The target is a monocarboxylate permease-like protein from leotiomyceta.

Target sequence: MNSDHPDIDDTSSRLMASQTPTMDLTDHLKMVYAAYRHTSDIDAKGAFFSPSCYQICRPKPSFAAHDRETIVRYLHEYAPTNKEVASESKRKPKKSNFYTIRPLEDTEFEFGNDEQTTPAGFASAEEVKRKARAEGWVGMRVDLWDESLDDASDGKEDLLVKVQYWWRREEGIWIQIFHDIMYMGPRDGTEGINGEILV

Starting nanobody, numbered sequentially along the chain: QVQLQESGGGLVQAGGSLRLSCAASGISISGKVLAWYRQTPGKQRERIAIIFPNGEIYYVDSVKGRFTISRDDAKNTMYLQMNSLIPEDTAVYYCNLAFAISSDIFEFWGRGTQVTVSS

Predicted complex (target, then binder):
């Protein structure tokens, strides 16, 4: 899965230019996230979560979860039905959904406050931080937003969601262990600044 | 089962007022993004007002100053106060609820309520 080899030097890198390059962890997590995002079957999406995956939602702490089963249940409960989607599709505004994904900066290694974390089963936000360090969690920042394709507006009123995803190693693979939904609000001009805009 | 139900539509004279309500069941509106859309025959549904969980509110120019969106989380209901109505406001009005879980944005729609503004 992740093969962080500190003995690789610049000379080795030039010799490996004639071979398939080894993907670093950042590129790997971007690829795994894209696979997760583009999986439409909700039960199959659940395979990307650790059985012990946590979720916090800072705008609505009651959407917290302490296991994969709860997160998957939320996805099922709120997914639109096929009948509603089919009957409304031609009359709804056309929108595109975009995202960026990037590694975290050092100051982004934090997990909110106790009111946001205790609904997920922790004694405190500091307990989450200690667990993340002890277990070697690696975080990525995802900004997700929509854009109205036919709207003449500048789109600042469209929805922006800021999420930090955390992975840890389990049985040789990197798997999602913690979802931190940090923001659900208007586009604020920060989307797209620090990464390639993807769909 | 999530349902959004609009009410308060009807026939009103130009210059008049209406208050639309959108009652949610099977989901709490707390922490969600709420919006009003309207649609005239043959046109795409347009978002006219939106309120975010952080309290920020936006309106399209055609209704700004005349319409007010609000939410009452305790009653699980959002509202649209419509003042100084003009015939161009004639449309079916839909409430909309959106939010994110993990990487997905989820969206629910009401069935709509007709507003007709007569000259």
């Amino acid at each position: 899965m992740n093969s962080d080899h500190p003995d690789i030097d610049d000379t080795s890198s030039r010799l490996m230019a004639s071979q398939t390059p080894t993907m670093d962890l950042t590129d790997h997590l971007k690829m795994v996230y894209a696979a997760y995002r583009h999986t439409s079957d909700i039960d199959a999406k659940g395979a990307f979560f650790s059985p012990s995956c946590y979720q916090i939602c800072r705008p609505k702490p009651s959407f917290a979860a302490h296991d994969r089963e709860t997160i998957v249940r939320y996805l099922h409960e709120y997914a639109p039905t096929n009948k509603e989607v089919a009957s409304e599709s031609k009359r709804k505004p056309k929108k595109s959904n975009f995202y960026t994904i990037r590694p975290l900066e050092d100051t982004e290694f934090e997990f909110g406050n106790d009111e946001q974390t205790t609904p997920a089963g922790f004694a405190s936000a500091e307990e989450v931080k200690r667990k993340a360090r002890a277990e070697g969690w690696v975080g990525m920042r995802v900004d997700l937003w929509d854009e109205s394709l036919d709207d003449a507006s500048d789109g600042k009123e469209d929805l922006l969601v800021k999420v930090q995803y955390w992975w840890r190693r389990e049985e040789g693979i990197w798997i999602q262990i913690f979802h931190d939904i940090m923001y659900m609000g208007p586009r604020d001009g920060t989307e797209g600044i620090n990464g390639e805009i993807l769909v | 089962q999530v349902q959004l139900q609009e009410s308060g539509g009807g026939l009103v004279q130009a210059g008049g007022s209406l208050r639309l309500s959108c009652a949610a069941s099977g989901i709490s509106i707390s922490g969600k993004v709420l919006a009003w859309y309207r649609q005239t025959p043959g046109k795409q549904r347009e978002r006219i007002a939106i309120i975010f969980p952080n309290g920020e509110i936006y309106y399209v120019d055609s209704v700004k100053g005349r319409f007010t969106i609000s939410r009452d989380d305790a009653k699980n209901t959002m509202y649209l106060q419509m003042n100084s109505l003009i015939p161009e406001d004639t449309a079916v009005y839909y409430c909309n609820l959106a939010f994110a879980i993990s990487s997905d944005i989820f969206e629910f729609w009401g069935r709509g309520t007709q507003v007709t503004v007569s000259s």

All structures and binding outcomes described here were computed, and none was measured in an experiment.

## Mutant 1

P53R+F99W+I105D was predicted to bind worse than the starting nanobody, which remained the current lead. The binder's Pro53 in CDR2 had rested against the target's Met184, while in CDR3 Phe99 had touched Tyr78 and Met184, and Ile105 had touched Leu159. The mutant could not be placed reliably. Bringing charges and a larger ring to these hydrophobic contacts was a plausible cause, but no single mutation could be blamed.

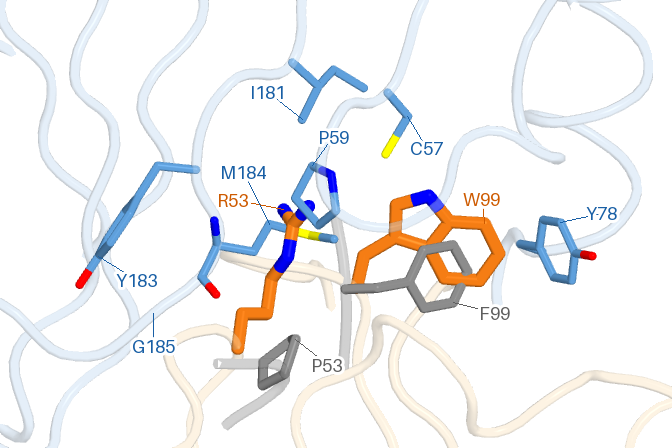
P53R and F99W laid onto the starting pose near the target's Tyr78 and Met184, with old side chains gray, new ones orange and target residues blue. The close-ups each come from a single predicted structure, whose polar contacts are dashed; only those that persist from model to model count as bonds in the text.

## Mutant 2

F52S+A100W+F108W underperformed the starting design in silico. The binder's Phe52 in CDR2 had covered the target's Glu157, Leu159, Gly185 and Pro186. In CDR3, Ala100 had sat against the target's Val161 and Met184, and Phe108 against Tyr78. No dependable pose emerged for the mutant. Tryptophan may have been too bulky for alanine's place, although its effect was not separated from the others.

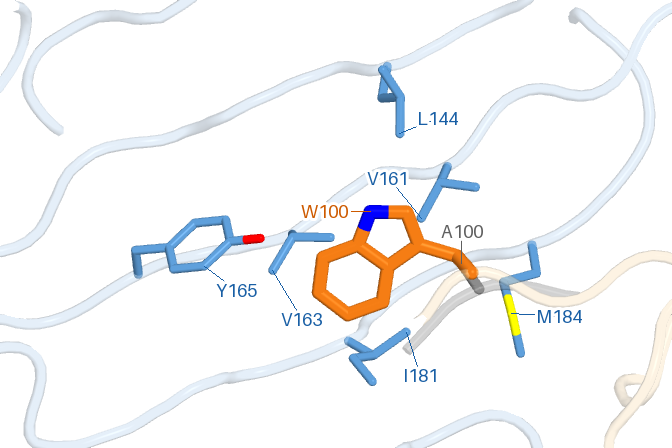
A100W among the target's Leu144, Val161, Ile181 and Met184.

## Mutant 3

I27K+S102G was predicted to bind better and became the current lead. In CDR1, Ile27 had leaned on the target's Tyr78. Lys27 kept that contact, reached Glu77 and hydrogen-bonded to its backbone. Lysine's long carbon chain and charged tip probably suited this junction of aromatic and polar surface.

In CDR3, Gly102 gave up serine's hydrogen bond to the target's Tyr36 but kept the backbone bond to Tyr165. Elsewhere, the binder's Lys32 met Tyr78, its Phe108 met Pro80, and its Arg47 bonded to the backbone of Glu157. The gain could not be assigned to either mutation alone.

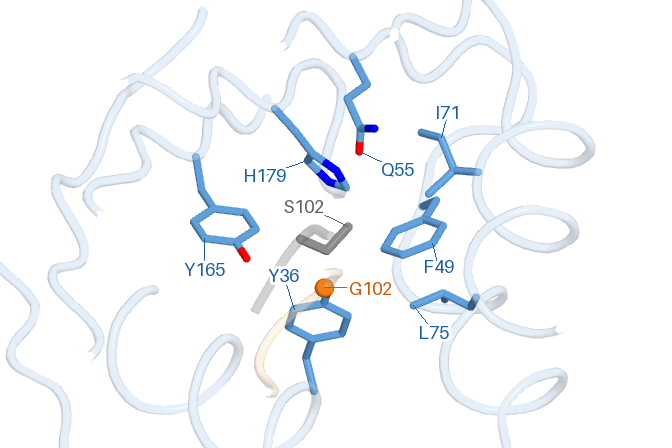
S102G beside the target's Tyr36, Leu75 and Tyr165.

## Mutant 4

F52M+A100L+D104I was expected to hurt binding and was dropped. The nanobody took a different pose. Position 52 left the target's Glu157 to Leu159 stretch, Gly185 and Pro186 for Glu77, and position 100 moved from Val161 to Leu75, Tyr78 and Ala79. The binder's Asp104 had formed a salt bridge with Lys45, whereas Ile104 lay against Val161, Ile181 and Met184. A more hydrophobic CDR3 may have encouraged this rearrangement.

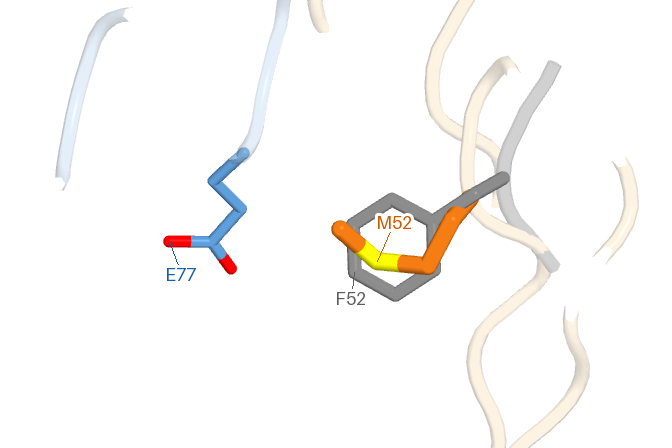
F52M near the target's Glu77, with the old binder laid onto the new pose.

## Mutant 5

F52V outperformed the current lead in silico by a wide margin and replaced it. Phe52 had spanned the target's Glu157, Asp158, Leu159, Gly185 and Pro186, but Val52 touched only Gly185. The binder's Asn54 gained a backbone-to-backbone hydrogen bond with Pro59, and its Val2 gained packing and a backbone bond with Glu84. Its Ser30 lost a hydrogen bond to Lys60, and its Tyr37 lost contact with Pro93 and Lys95.

Local packing did not explain the gain. One inference was that a large, wholly nonpolar ring fitted poorly beside the target's acidic loop, and that valine let the binder settle more favorably.

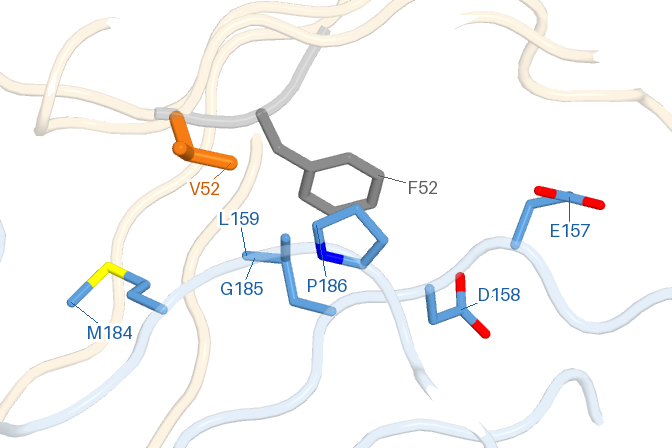
F52V with the target's Glu157 to Leu159 and Met184 to Pro186.

## Mutant 6

With A100V, predicted binding was far worse, so alanine stayed. Ala100 had fitted against the target's Val161 and Met184, both on strands, while Val100 retained only Val161. The binder's Gly102 lost its backbone bond to Lys45, and its Asn54 and Phe108 lost packing with Pro59 and Glu88, respectively. New contacts, including the binder's Ile101 with Tyr78, did not compensate. Although hydrophobic, this site appeared to have little room for a branched side chain.

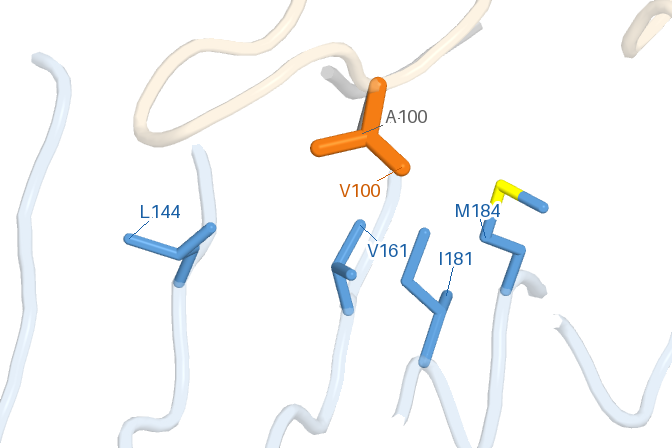
A100V facing the target's Leu144, Val161, Ile181 and Met184.

## Mutant 7

F99I was expected to hurt binding greatly and was not kept. Phe99 had bridged the target's Phe63, Tyr78 and Met184. Ile99 still met the aromatic residues but no longer reached Met184. Among other changes, the binder's Gly102 switched its backbone bond from Lys45 to Tyr165, and its Ile105 lost Asp146. The reach and flat face of phenylalanine seemed to matter beyond simple hydrophobicity.

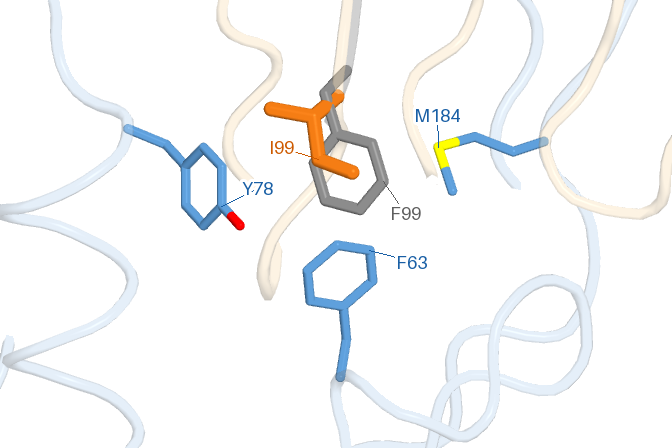
F99I among the target's Phe63, Tyr78 and Met184.

## Mutant 8

A98V+F99I heavily underperformed the current lead in silico. In CDR3, Ala98 had only grazed the target's Leu159, while Phe99 had engaged Phe63, Tyr78 and Met184. The mutant's placement was too uncertain to read new contacts from. Since F99I had already been costly alone, the result showed only that extra bulk at position 98 did not rescue it.

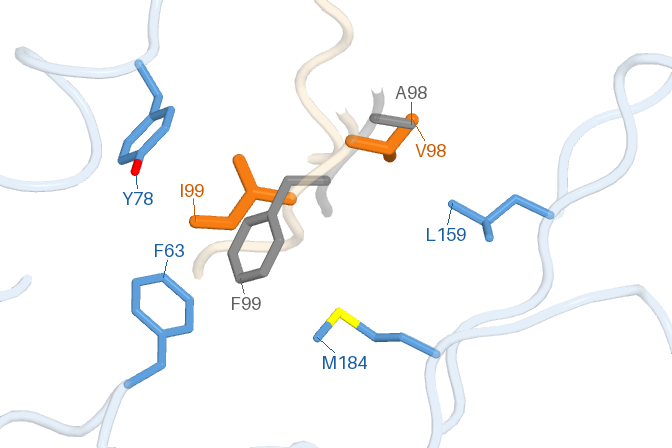
A98V and F99I near the target's Phe63, Tyr78, Leu159 and Met184.

## Mutant 9

S103D was predicted to bind far worse, leaving the current lead unchanged. Ser103 in CDR3 had nestled against the target's helical Tyr33, Tyr36 and Arg37, with a backbone bond to Arg37 and a hydrogen bond to Lys45. Asp103 made a salt bridge with Lys45 and added a backbone bond to Tyr165, but lost Tyr33.

The binder's Gly102 also exchanged Lys45 for Tyr165, and its Arg47 and Asn54 lost their bonds to the target's backbone. The new charge pair apparently did not repay the disturbance to the surrounding hydrogen bonds.

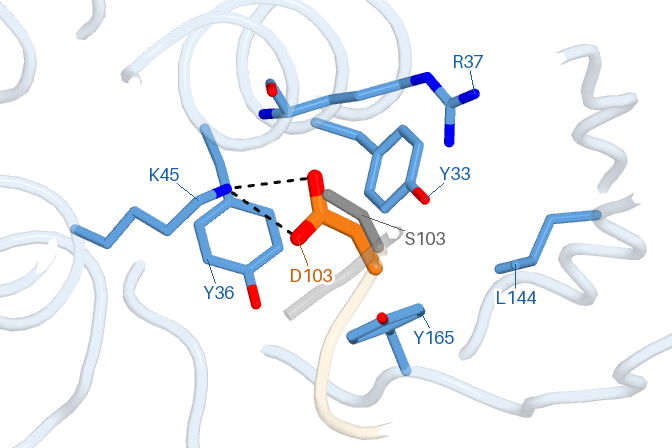
S103D with the target's Tyr33, Tyr36, Arg37, Lys45 and Tyr165.

## Mutant 10

F106M underperformed sharply in silico and was set aside. Phe106 in CDR3 had lain against the target's loop residues Ala79 and Pro80, and the methionine mutant yielded no trustworthy pose. A flexible chain may have supported the shape of CDR3 less well than a ring, but the contacts did not establish a cause.

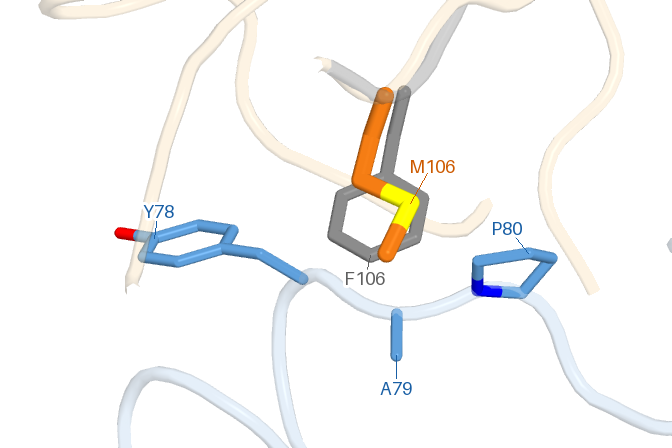
F106M next to the target's Tyr78, Ala79 and Pro80.

## Mutant 11

K32T+V52Y+F106H was expected to help binding and was carried forward as the current lead. Where Val52 had touched only the target's Gly185, Tyr52 covered Leu159, Gly185 and Pro186 and hydrogen-bonded to the backbones of Glu157 and Asp158. Its hydroxyl plausibly gave this loop the polar partner that phenylalanine had lacked.

The other mutations reduced direct contact. Lys32 in CDR1 had rested on the target's Tyr78, but Thr32 merely brushed Lys60. His106 lost Ala79 and Pro80 and found no lasting partner. The pose shifted, and the binder's Lys27 traded its bond to the backbone of Glu77 for a salt bridge with that residue. Its Gln1 bonded to Ala79 and its Ser28 to Lys60, while its Val2 left Glu84. Tyr52 offered an appealing explanation, but the mutations were tested only together.

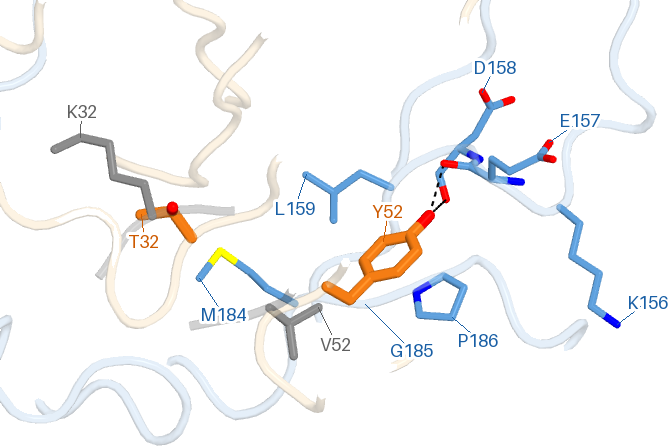
V52Y and K32T, with the target's Lys156 to Leu159 and Met184 to Pro186.

## Mutant 12

Y58F+A98V+S103D was predicted to bind far worse than the current lead. Phe58 in CDR2 preserved tyrosine's contacts with the target's Lys156, Glu157 and Pro186, and Val98 turned a glancing touch on Leu159 into packing. Asp103 formed a salt bridge with Lys45 but no longer lay against Tyr33 or Arg37. The binder's Val33 lost Leu159, and its Gly102 again switched from Lys45 to Tyr165. S103D was a likely contributor given its earlier result, and Val98 may have displaced Val33.

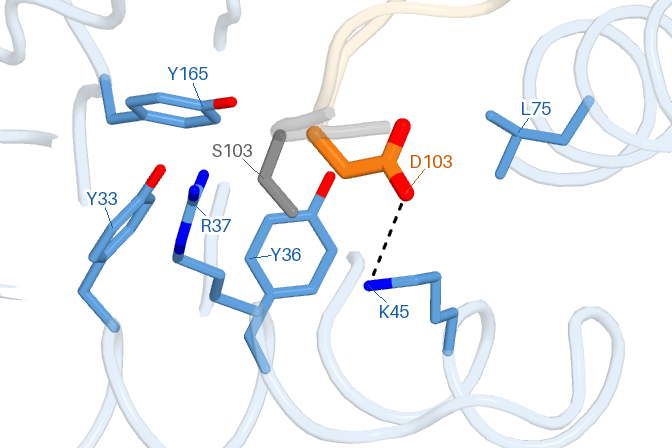
S103D near the target's Tyr33, Tyr36, Arg37 and Lys45.

## Mutant 13

For S28R+Y58S+A100K, the prediction was much worse binding, and the current lead stood. The binder's Ser28 had made a backbone bond to Lys60, its Tyr58 had covered Lys156, Glu157 and Pro186, and its Ala100 had met Val161 and Met184. The mutant could not be positioned with confidence. A long, charged lysine in alanine's hydrophobic site was a reasonable suspect, as was the loss of the ring at position 58.

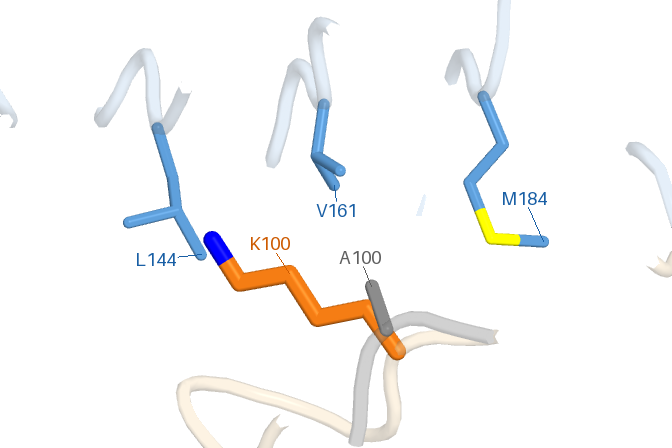
A100K laid onto the earlier design's pose, near the target's Leu144, Val161 and Met184.

## Mutant 14

Y58F alone left predicted binding about the same, and tyrosine was retained. Either ring lay against the target's Lys156, Glu157 and Pro186, and the only loss was the bond from the binder's Gln1 to the backbone of Ala79. The hydroxyl at position 58 therefore seemed dispensable, which pointed to the other mutations as the trouble in mutant 12.

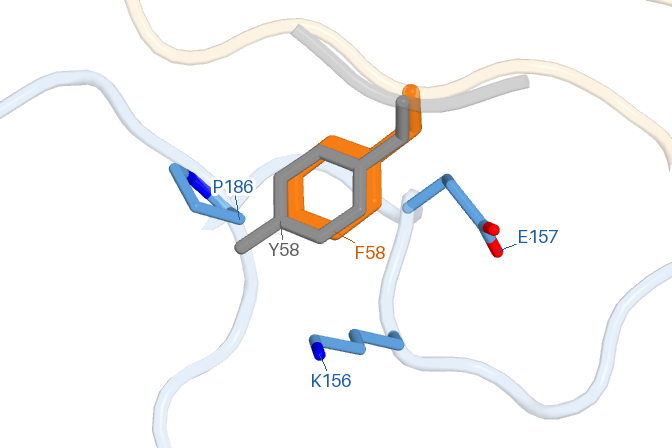
Y58F against the target's Lys156, Glu157 and Pro186.

## Mutant 15

T32A+S103F+E107W underperformed in silico by a large margin and was discarded. Ala32 lost threonine's faint contact with the target's Lys60. In a shifted pose, Phe103 left serine's site at Tyr33, Tyr36, Arg37 and Lys45 for Leu75, Tyr78 and Ala79, suggesting that the ring did not fit the original site.

In CDR3, Trp107 replaced glutamate's like-charge approach to the target's Asp146 with a hydrogen bond, but forfeited the salt bridge to Lys95. The binder's Lys27 also lost its salt bridge to Glu77. The individual costs could not be separated.

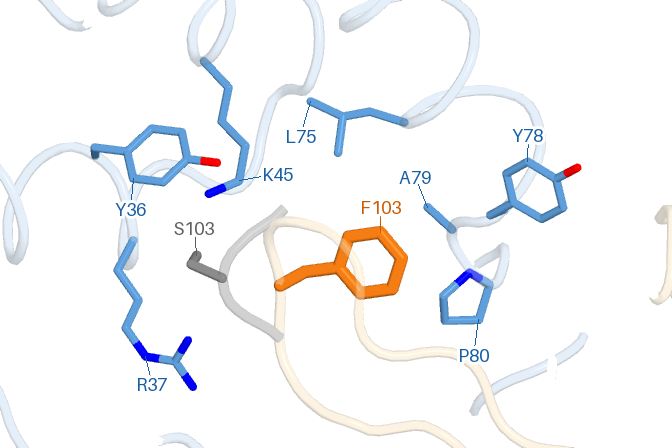
S103F with the target's Tyr36, Arg37, Lys45, Leu75, Tyr78 and Ala79.

## Mutant 16

S103D, made alone on the current lead, was predicted to bind worse and was not adopted. Asp103 kept serine's packing with the target's Tyr36 and Arg37, made backbone bonds to both and formed a salt bridge with Lys45. As before, Tyr33 was lost and the binder's Gly102 switched from Lys45 to Tyr165. The repetition suggested that aspartate competed with the neighboring backbone for Lys45.

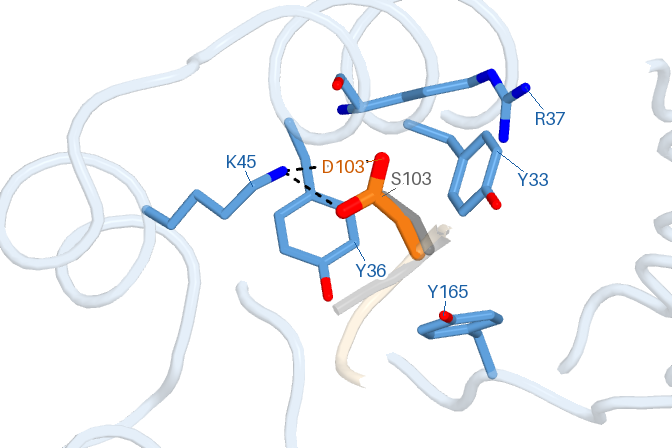
S103D among the target's Tyr33, Tyr36, Arg37, Lys45 and Tyr165.

## The final design and what the predictions favored

Mutant 11 was the best design overall. It differed from the start by I27K+K32T+F52Y+S102G+F106H, had a confidently modelled interface and was predicted to bind far better than the starting nanobody.

Final sequence: QVQLQESGGGLVQAGGSLRLSCAASGKSISGTVLAWYRQTPGKQRERIAIIYPNGEIYYVDSVKGRFTISRDDAKNTMYLQMNSLIPEDTAVYYCNLAFAIGSDIHEFWGRGTQVTVSS

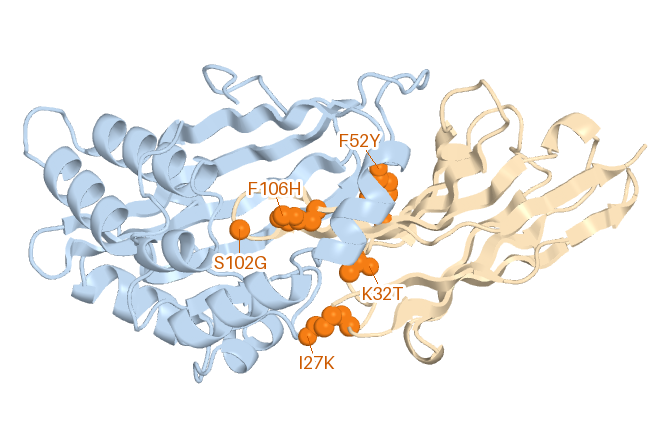
The final complex, with the target pale blue, the binder pale orange and side chains that differ from the start as orange spheres.

The predictions favored a closely fitted, hydrophobic CDR3. They preferred phenylalanine at binder position 99, spanning the target's Phe63, Tyr78 and Met184, and a small alanine at 100 against Val161 and Met184. The binder's Ile101 extended this packing toward Tyr74 and Leu75, and its Ile105 toward Leu144 and Leu159. Beside the target's Lys45, the favored arrangement was small and uncharged, with Gly102 and Ser103 supplying hydrogen bonds.

Around this core, the best design paired its Lys27 with the target's Glu77, its Arg47 with Asp151 and Asp158, and its Glu107 with Lys95. Either tyrosine or phenylalanine served at binder position 58. At 52, valine was strongly favored over phenylalanine, and a hydrogen-bonding tyrosine belonged to the best combination, although it was never tested alone.

The predictions argued against added bulk at binder position 100, aspartate at 103 despite its salt bridge, and replacing the rings at 99 and 106 with isoleucine and methionine, respectively. Evidence from combined mutations also discouraged a large aromatic residue at 103 and new charges facing the target's Leu159, Val161 and Met184.